Substitutions in a nanobody directed at Ehrlichia chaffeensis ribosomal protein uL18

The surface covered by this nanobody lies across several strands and adjoining loops of the large ribosomal subunit protein uL18 from Ehrlichia chaffeensis, where aromatic and aliphatic side chains mix with polar and charged ones. All structures and binding effects reported here were predicted by computation, and none was measured.

Target sequence: MVYNCGTRLERRKKRVRLKLKRNSSLLRLSIFKSNRHFYVQLIDDKCGRTFASASTLEREVVALTNRRVNSDSVKIVAKLMSDRLNKLDNCKKFIFDRGLYKYTGIVSEFANELRSYGFEF

Starting nanobody (VHH, 119 residues): EVQLVESGGGVVQPGGSLRLSCAASGFTVSDSWSYWYRQAAGIERELIASIDPDGPTKYVDSVKGRFTISRDNSENTMYLQMNSLRAEDTGLYYCAAMVFESGPLRRYWGQGTLVTVSS

Predicted starting complex, target first:
Amino acid sequence: MVYNCGTRLERRKKRVRLKLKRNSSLLRLSIFKSNRHFYVQLIDDKCGRTFASASTLEREVVALTNRRVNSDSVKIVAKLMSDRLNKLDNCKKFIFDRGLYKYTGIVSEFANELRSYGFEF
Amino acid sequence: EVQLVESGGGVVQPGGSLRLSCAASGFTVSDSWSYWYRQAAGIERELIASIDPDGPTKYVDSVKGRFTISRDNSENTMYLQMNSLRAEDTGLYYCAAMVFESGPLRRYWGQGTLVTVSS
């Protein structure tokens, strides 16, 4: 079963969200980082809806990382994101959007850790 | 209310320069991930430059060395300085920002400004 934007509620007021074609649209896993931030979100570009997100700014992550953004921090964010993604129905495959960041360092470590939880991107 | 308004587009000769401006309201540009995109006719928008909250800038290879993204926090405005313009730089230029609000980051777009490079 392919996840669709807005969860086809079918009768809830979901008419405005036309059913997305199940087979060809993948949600986009986007990252944003700075010296003080590592933020990831799963977003549908067509409707702008964020289906899940996780970041080093969340209180529980701050408590574990002491505000540092490093290999350990991004692995914690990956675990948190995995837990949130698992709450979504059949949401295992994504497009990875690292923008202009290189696939090295904490970007690659985050990606590898999230893939280790069974996600494909 | 978050708004981004581009200006500074126009017609310019090859080898010329333009500076695009993106005036922001409803958020502080220094607290955001800010971007310039461009879109040539018939092609999807291309991310060409970014500036992070801490100030690092990044560019795609096709504009590296010719374009400079910057911001002026006192004017809450982002800029794209475009030098050594080429015909292939023609297109609509959009600024964008990812802004912290309660909850997830949100992306906001400007309406675009047209740059035409021709003789």

Numbering is sequential along each chain and follows no antibody scheme. Residues belong to the binder unless assigned to the target. Each candidate was made from and compared with the working design, the best variant up to that point.

The first candidate combined D52G in CDR2 with P104T in CDR3. D52 had rested against target Y101 and hydrogen-bonded to it, while P104 lay on target T50. Following these substitutions, the binder was predicted to bind far less tightly, and the starting design was retained. No reliable bound arrangement emerged. Removing the aspartate side chain or the proline's backbone restraint could have unsettled either loop, but the two effects were not separated.

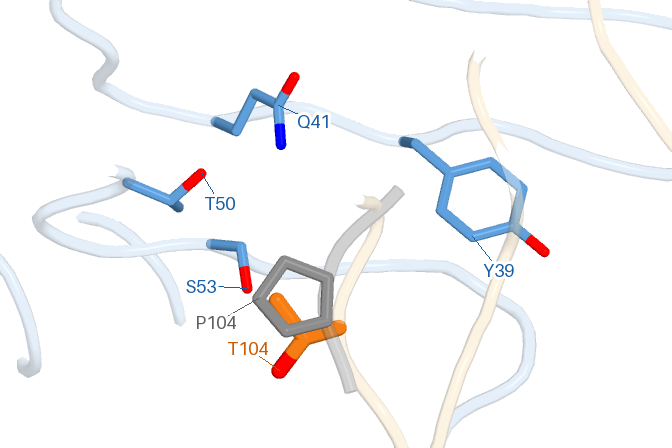
P104T, with the old side chain in gray, the new one in orange, and target Y39, Q41, T50 and S53 in blue. Only one of the repeated predictions is pictured each time, with dashes for its possible hydrogen bonds; the discussion ignores those that don't recur across predictions.

L105N replaced a CDR3 leucine that had nestled against target F32 and Y39, with a backbone hydrogen bond to the latter. In brief, the predicted result was far worse. The variant could not be placed on the target with confidence. Asparagine is close to leucine in size, so the likely fault was polarity: an amide is costly to bury against aromatic rings.

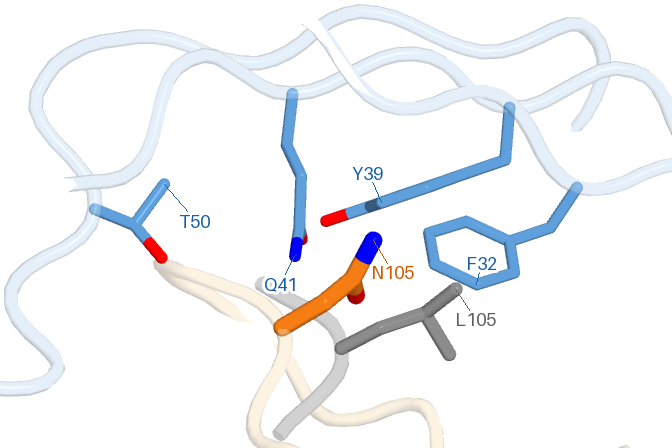
L105N, overlaid on the earlier pose, with target F32, Y39, Q41 and T50.

G103W and L105Y placed two aromatic residues in CDR3, where G103 had grazed target Y39 and L105 had contacted target F32 and Y39. When the binder carried both, its predicted affinity fell. The bound arrangement was again uncertain. The larger rings may have crowded the loop, although neither could be blamed individually.

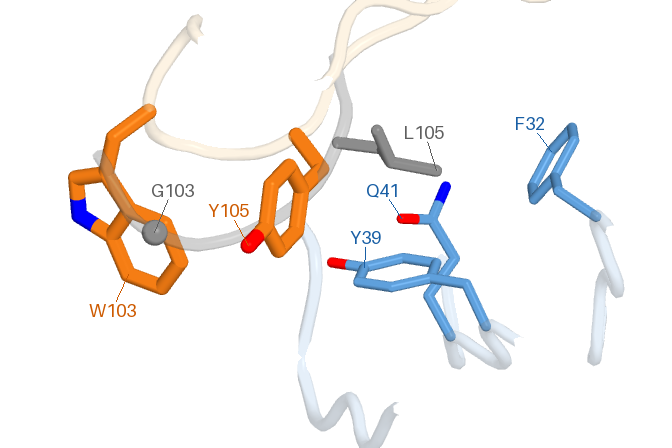
L105Y and G103W, overlaid on the earlier pose, with target F32, Y39 and Q41.

S34L in CDR1 and P56D in CDR2 changed two residues with no persistent target contact. This candidate outperformed the working design in predicted binding, and both substitutions were carried forward. Neither new side chain engaged the target steadily. Elsewhere, P53 gained contact with target H37, while W33 and D52 lost their hydrogen bonds to target Y101. These contacts did not explain the improvement, which may have reflected a change in loop conformation.

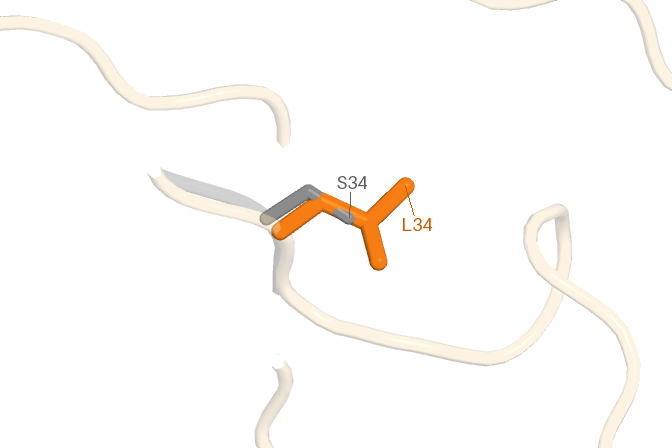
S34L, with no target residue near enough to be drawn.

S102G and P104G altered CDR3, where S102 had made no lasting contact and P104 now only brushed target Q41, T50 and S53. With this modification, computed affinity rose, and the candidate became the working design. G102 remained free of steady contact, and G104 lightly touched target Y39. With little new packing to account for the gain, added backbone freedom may have let the loop settle more comfortably.

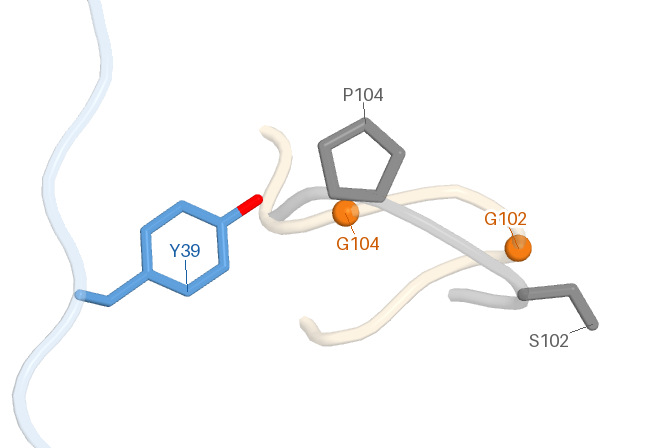
P104G and S102G near target Y39, with the old binder overlaid on the new pose.

Y35I in CDR1 was paired with K58Q in CDR2. Y35 had lain against target F32, and K58 against target L100 and Y101. Following these substitutions, binding was predicted to be much weaker. I35 scarcely reached target F32, and Q58 kept only target L100. Although D52 gained contact with target S34, framework L47 lost target G99 and D54 lost its hydrogen bond to target N35. Both replacements were shorter than the originals and probably covered the target's aromatic rings less well.

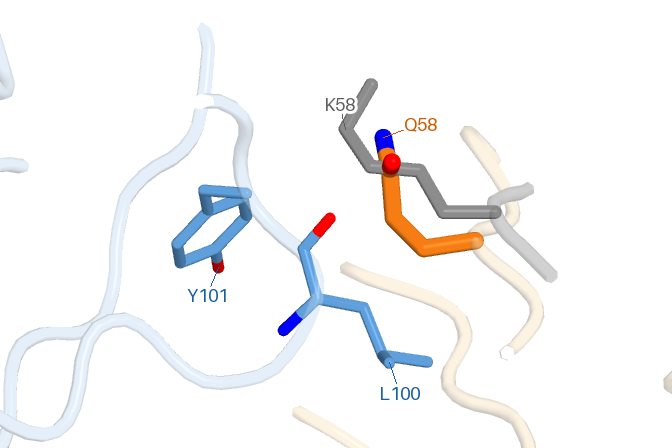
K58Q with target L100 and Y101.

S50T and Y59V changed two CDR2 residues that had each skimmed target L100. In a word, the prediction was worse. T50 and the nearby V60 now packed against that leucine, while V59 remained at its edge, so closer contact did not account for the result. Threonine and valine both branch at the beta carbon and may have fitted the local structure poorly, or the tyrosine ring may have supported the binder itself.

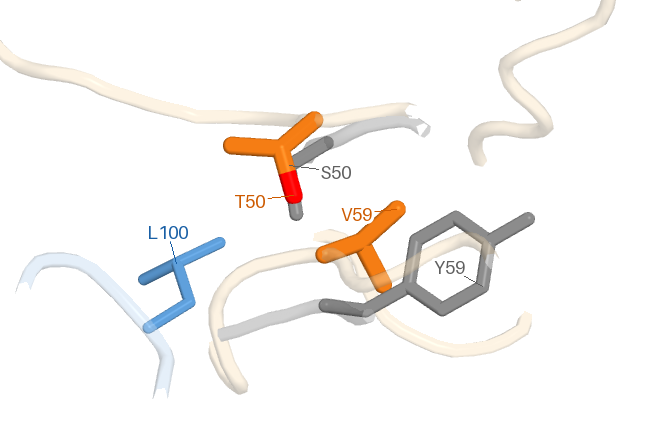
S50T and Y59V with target L100.

W33F in CDR1 was combined with F100R in CDR3. W33 had contacted target F32, K33 and H37 and hydrogen-bonded to the backbone of target K33, while F100 had rested on target H37 and L57. When the binder carried this pair, its expected affinity declined. F33 contacted target F32, K33 and Y39 without the hydrogen bond, and R100 only grazed target Y39 and L57. Hydrogen bonds from D54 to target N35 and from L105 to target Y39 also disappeared. Phenylalanine lacks the indole NH of tryptophan, a plausible cost, though the arginine may have contributed.

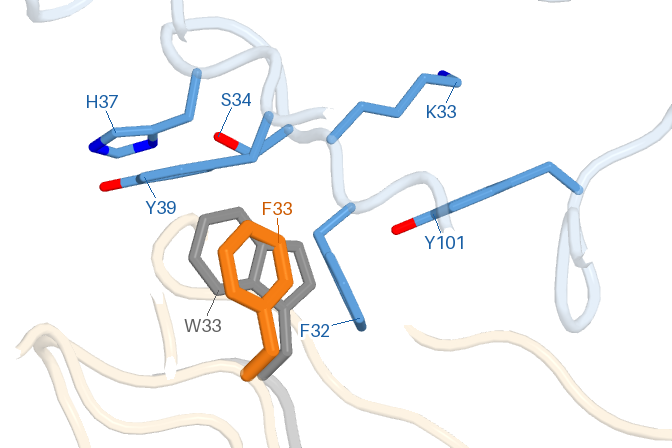
W33F with target F32, K33, S34, H37, Y39 and Y101.

S50V and G103M enlarged two residues that had made glancing contact with target L100 and Y39, respectively. This candidate underperformed the working design in modelled binding. V50 pressed against target L100, and M103 reached target L57 and E58. The added contacts did not explain the decline. Beta branching at position 50, or loss of glycine's flexibility at 103, may have outweighed them.

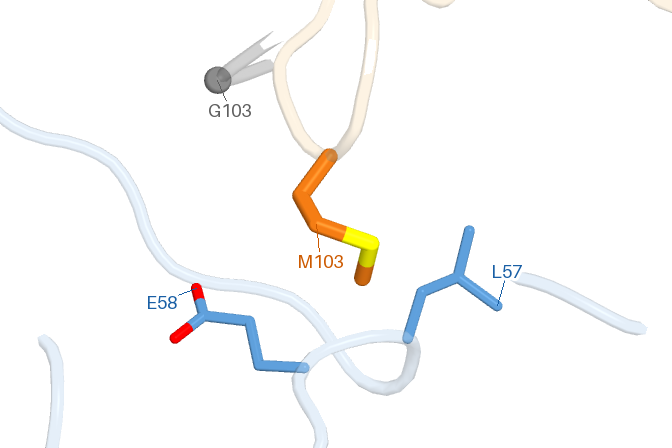
G103M near target L57 and E58, with the old binder overlaid on the new pose.

F100S and R107I both lay in CDR3. F100 had contacted target H37 and L57, and R107 had sat near the similarly charged target R28. With this modification, predicted affinity fell sharply, and no dependable pose was obtained. Any relief of charge repulsion was evidently insufficient. The pair may have disturbed the shape of CDR3, but the share of each substitution was unknown.

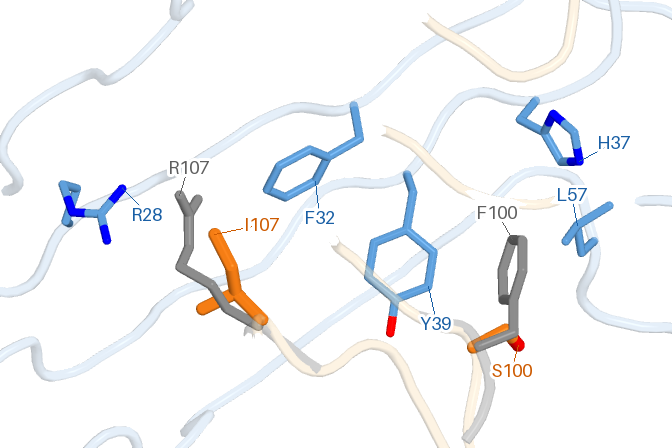
R107I and F100S, overlaid on the earlier pose, with target R28, F32, H37, Y39 and L57.

K58M and F100P replaced the lysine lying on target L100 and Y101 and the phenylalanine lying on target H37 and L57. Following these substitutions, the binder was predicted to bind more tightly, and both were kept. M58 preserved both contacts of the lysine, whereas P100 had no steady partner. W33 gained target Y39 and D52 gained target S34, while L105 lost its backbone hydrogen bond to target Y39 and R107 was no longer close to target R28. Methionine plausibly offered lysine's reach without its charge, and proline may have organized CDR3. An aromatic residue at position 100 was thus dispensable in this setting.

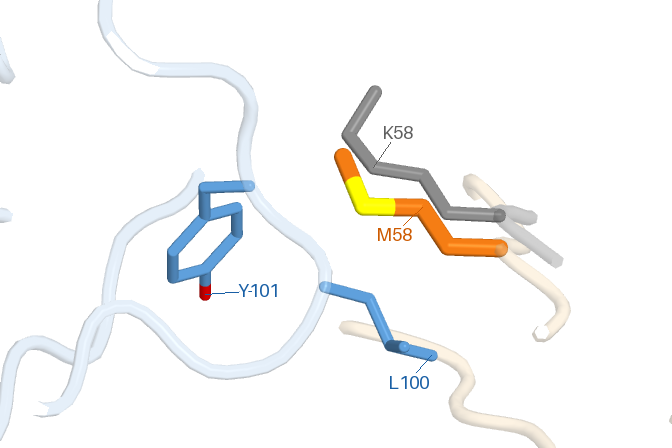
K58M with target L100 and Y101.

G104P returned proline to a position where glycine had lightly touched target Y39 and Q41. In a word, the prediction was better, and this became the working design. P104 sat against target T50, suggesting a benefit from modest nonpolar contact or a more restrained backbone. The earlier gain from S102G with P104G may therefore have come from position 102, or the preference at 104 may have shifted once P100 was present.

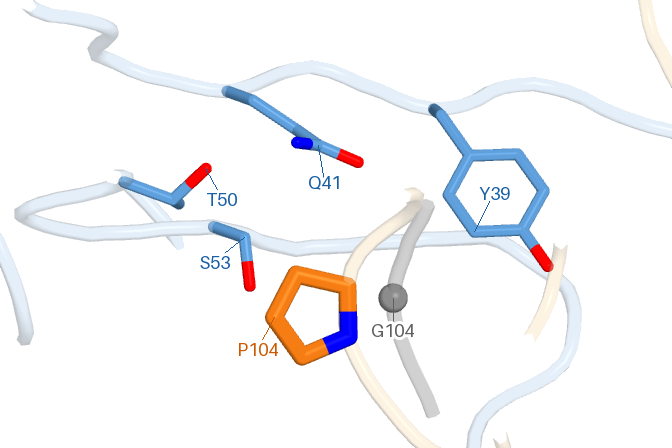
G104P with target Y39, Q41, T50 and S53.

M58V and M98Y exchanged two methionines, the first in contact with target L100 and Y101 and the second, in CDR3, with target F32. When the binder carried both, its computed affinity dropped. V58 retained only target L100, Y98 still lay on target F32, and R107 gained a hydrogen bond to the backbone of target D45. Valine was probably too short to span the site. Like glutamine, it lost target Y101, although neither was tested alone.

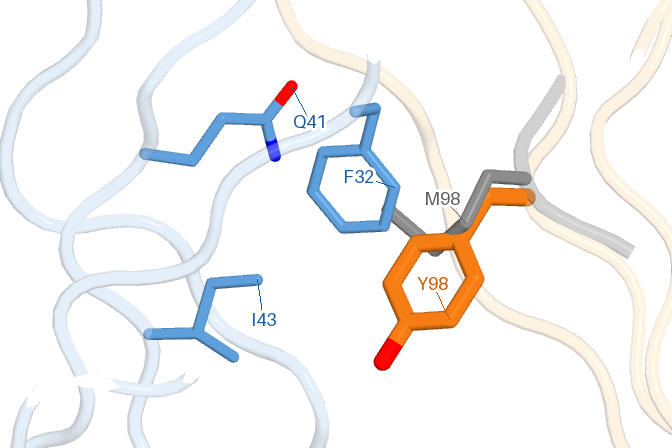
M98Y with target F32, Q41 and I43.

P104L and L105I changed adjacent CDR3 residues. P104 had rested on target T50, and L105 on target F32 and Y39, with its backbone now hydrogen-bonded to target Q41. This candidate fell far below the working design in predicted binding. L104 only brushed target S53, and I105 kept both aromatic contacts but lacked the hydrogen bond. Branching next to the backbone at 105 may have displaced the loop, suggesting that hydrophobicity alone was not enough in this segment.

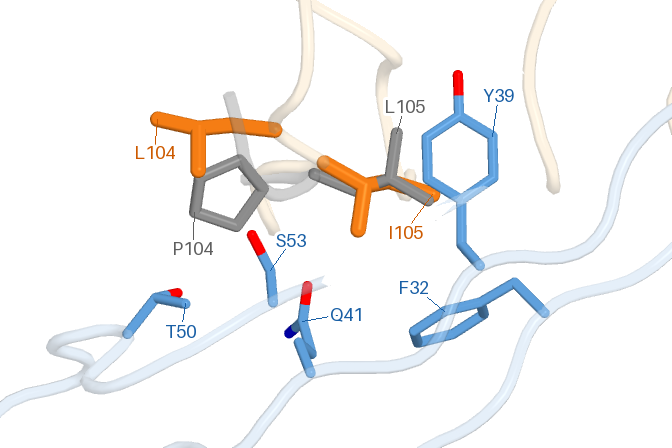
L105I and P104L with target F32, Y39, Q41, T50 and S53.

P104I changed only the proline that lay on target T50. With this modification, predicted affinity held about steady, and the working design was unchanged. I104 made light contact with target Q41, T50 and S53. The proline ring therefore appeared replaceable by another nonpolar, conformationally restricted residue. This cast suspicion on L105I in the preceding candidate, without proving it responsible.

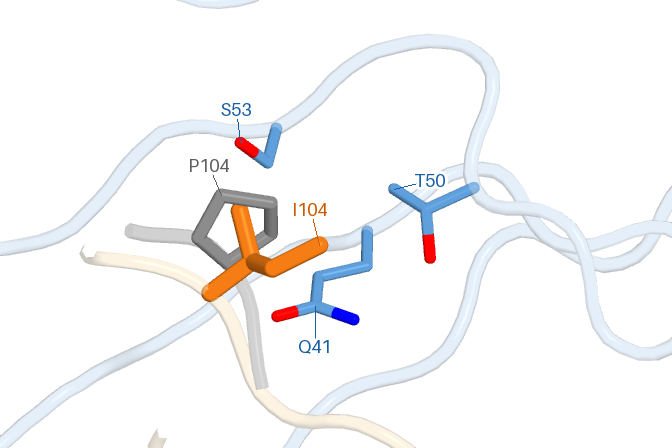
P104I with target Q41, T50 and S53.

S50Q and Y59F revisited the two CDR2 residues at the fringe of target L100. Following these substitutions, the binder was predicted to bind about as tightly as the working design, which was retained. Q50 packed against target L100 and hydrogen-bonded to its backbone, while F59 remained peripheral. W33 gained a hydrogen bond to target Y101 and D54 gained contact with target S34, but P53 lost target H37 and D54 lost its salt bridge with target R36. The gains and losses may have cancelled.

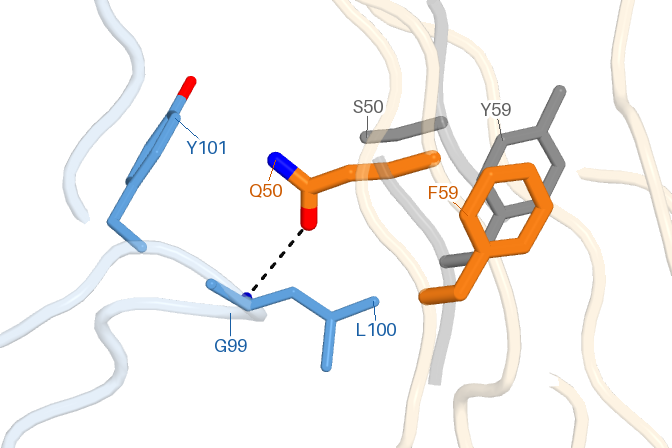
S50Q and Y59F with target G99, L100 and Y101.

Y35G removed the CDR1 ring that had lain against target F32. In short, the predicted result was far worse. G35 made no stable contact, and both the P53 contact with target H37 and the D54 salt bridge with target R36 were lost. This single substitution suggested that the tyrosine both covered target F32 and helped position CDR2, consistent with the large decline in the candidate containing Y35I.

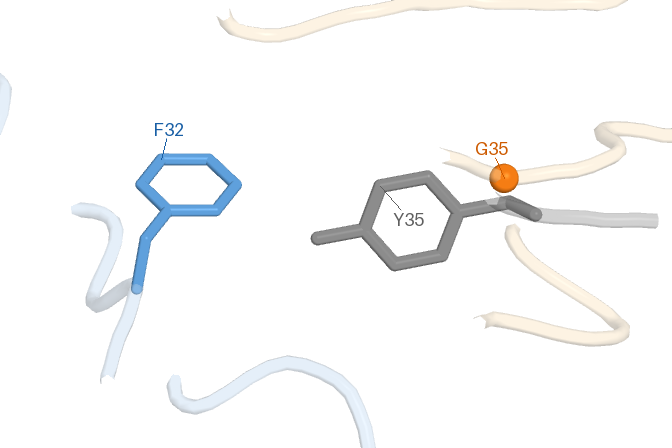
Y35G with target F32.

D56A and G103A replaced residues that had just reached target N35 and Y39, respectively. When the binder carried both alanines, its expected affinity fell, and they were not retained. Neither touched the target consistently, and P53 lost target H37. The aspartate may have suited its polar surroundings, or the glycine may have allowed a backbone conformation unfavorable to other residues.

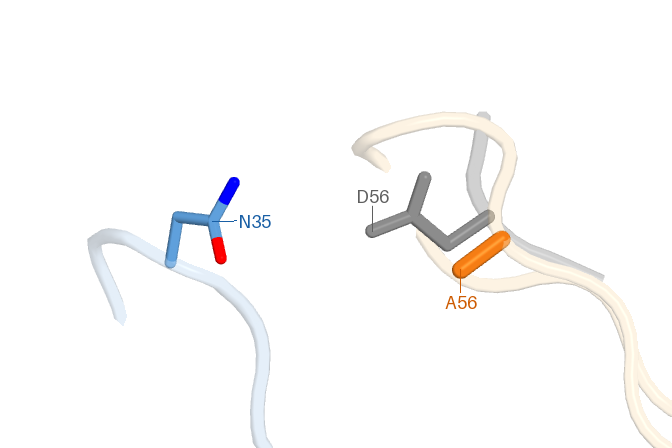
D56A with target N35.

The best design overall was the one obtained with G104P, and its predicted binding was far better than that of the start. It differed from the start by S34L, P56D, K58M, F100P and S102G, and its interface was modelled with confidence.

Final sequence: EVQLVESGGGVVQPGGSLRLSCAASGFTVSDSWLYWYRQAAGIERELIASIDPDGDTMYVDSVKGRFTISRDNSENTMYLQMNSLRAEDTGLYYCAAMVPEGGPLRRYWGQGTLVTVSS

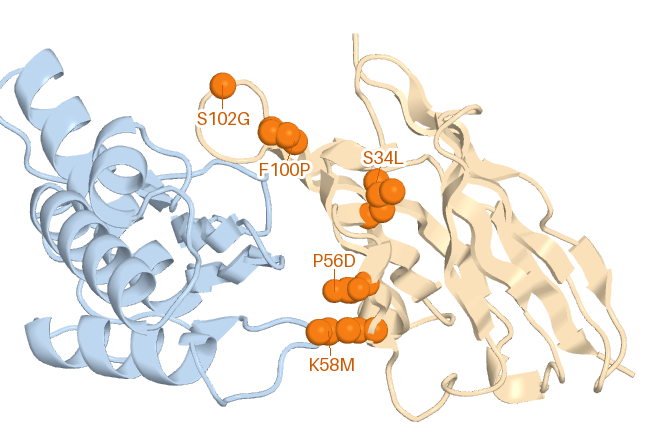
The whole final complex, with the target in pale blue, the binder in pale orange, and side chains that differ from the start as orange spheres.

Taken together, the predictions favored a binder that surrounded target F32 with W33, Y35, M98 and L105. The clearest evidence, from single substitutions, supported tyrosine at 35 and leucine at 105, whose backbone also bonded to target Q41 in the final design. Paired substitutions suggested a preference for tryptophan at 33, with its hydrogen bond to the backbone of target K33, and for a long, nonpolar side chain at 58 that spanned target L100 and Y101. Around this center, L47 covered target G99 and L100, D52 and P53 met target S34 and H37, and the acidic D54 engaged target N35 and R36.

In CDR3, the predictions favored proline at 104, against target T50, with isoleucine about equal, and less certainly proline at 100 and glycine at 102 and 103. They argued against shrinking residue 35 or making residue 105 polar. On the weaker evidence of pairs, they also disfavored tyrosine or isoleucine at 105, shorter side chains at 58, beta-branched residues at 50, and every side chain tried at 103, even where such changes added contact with the target.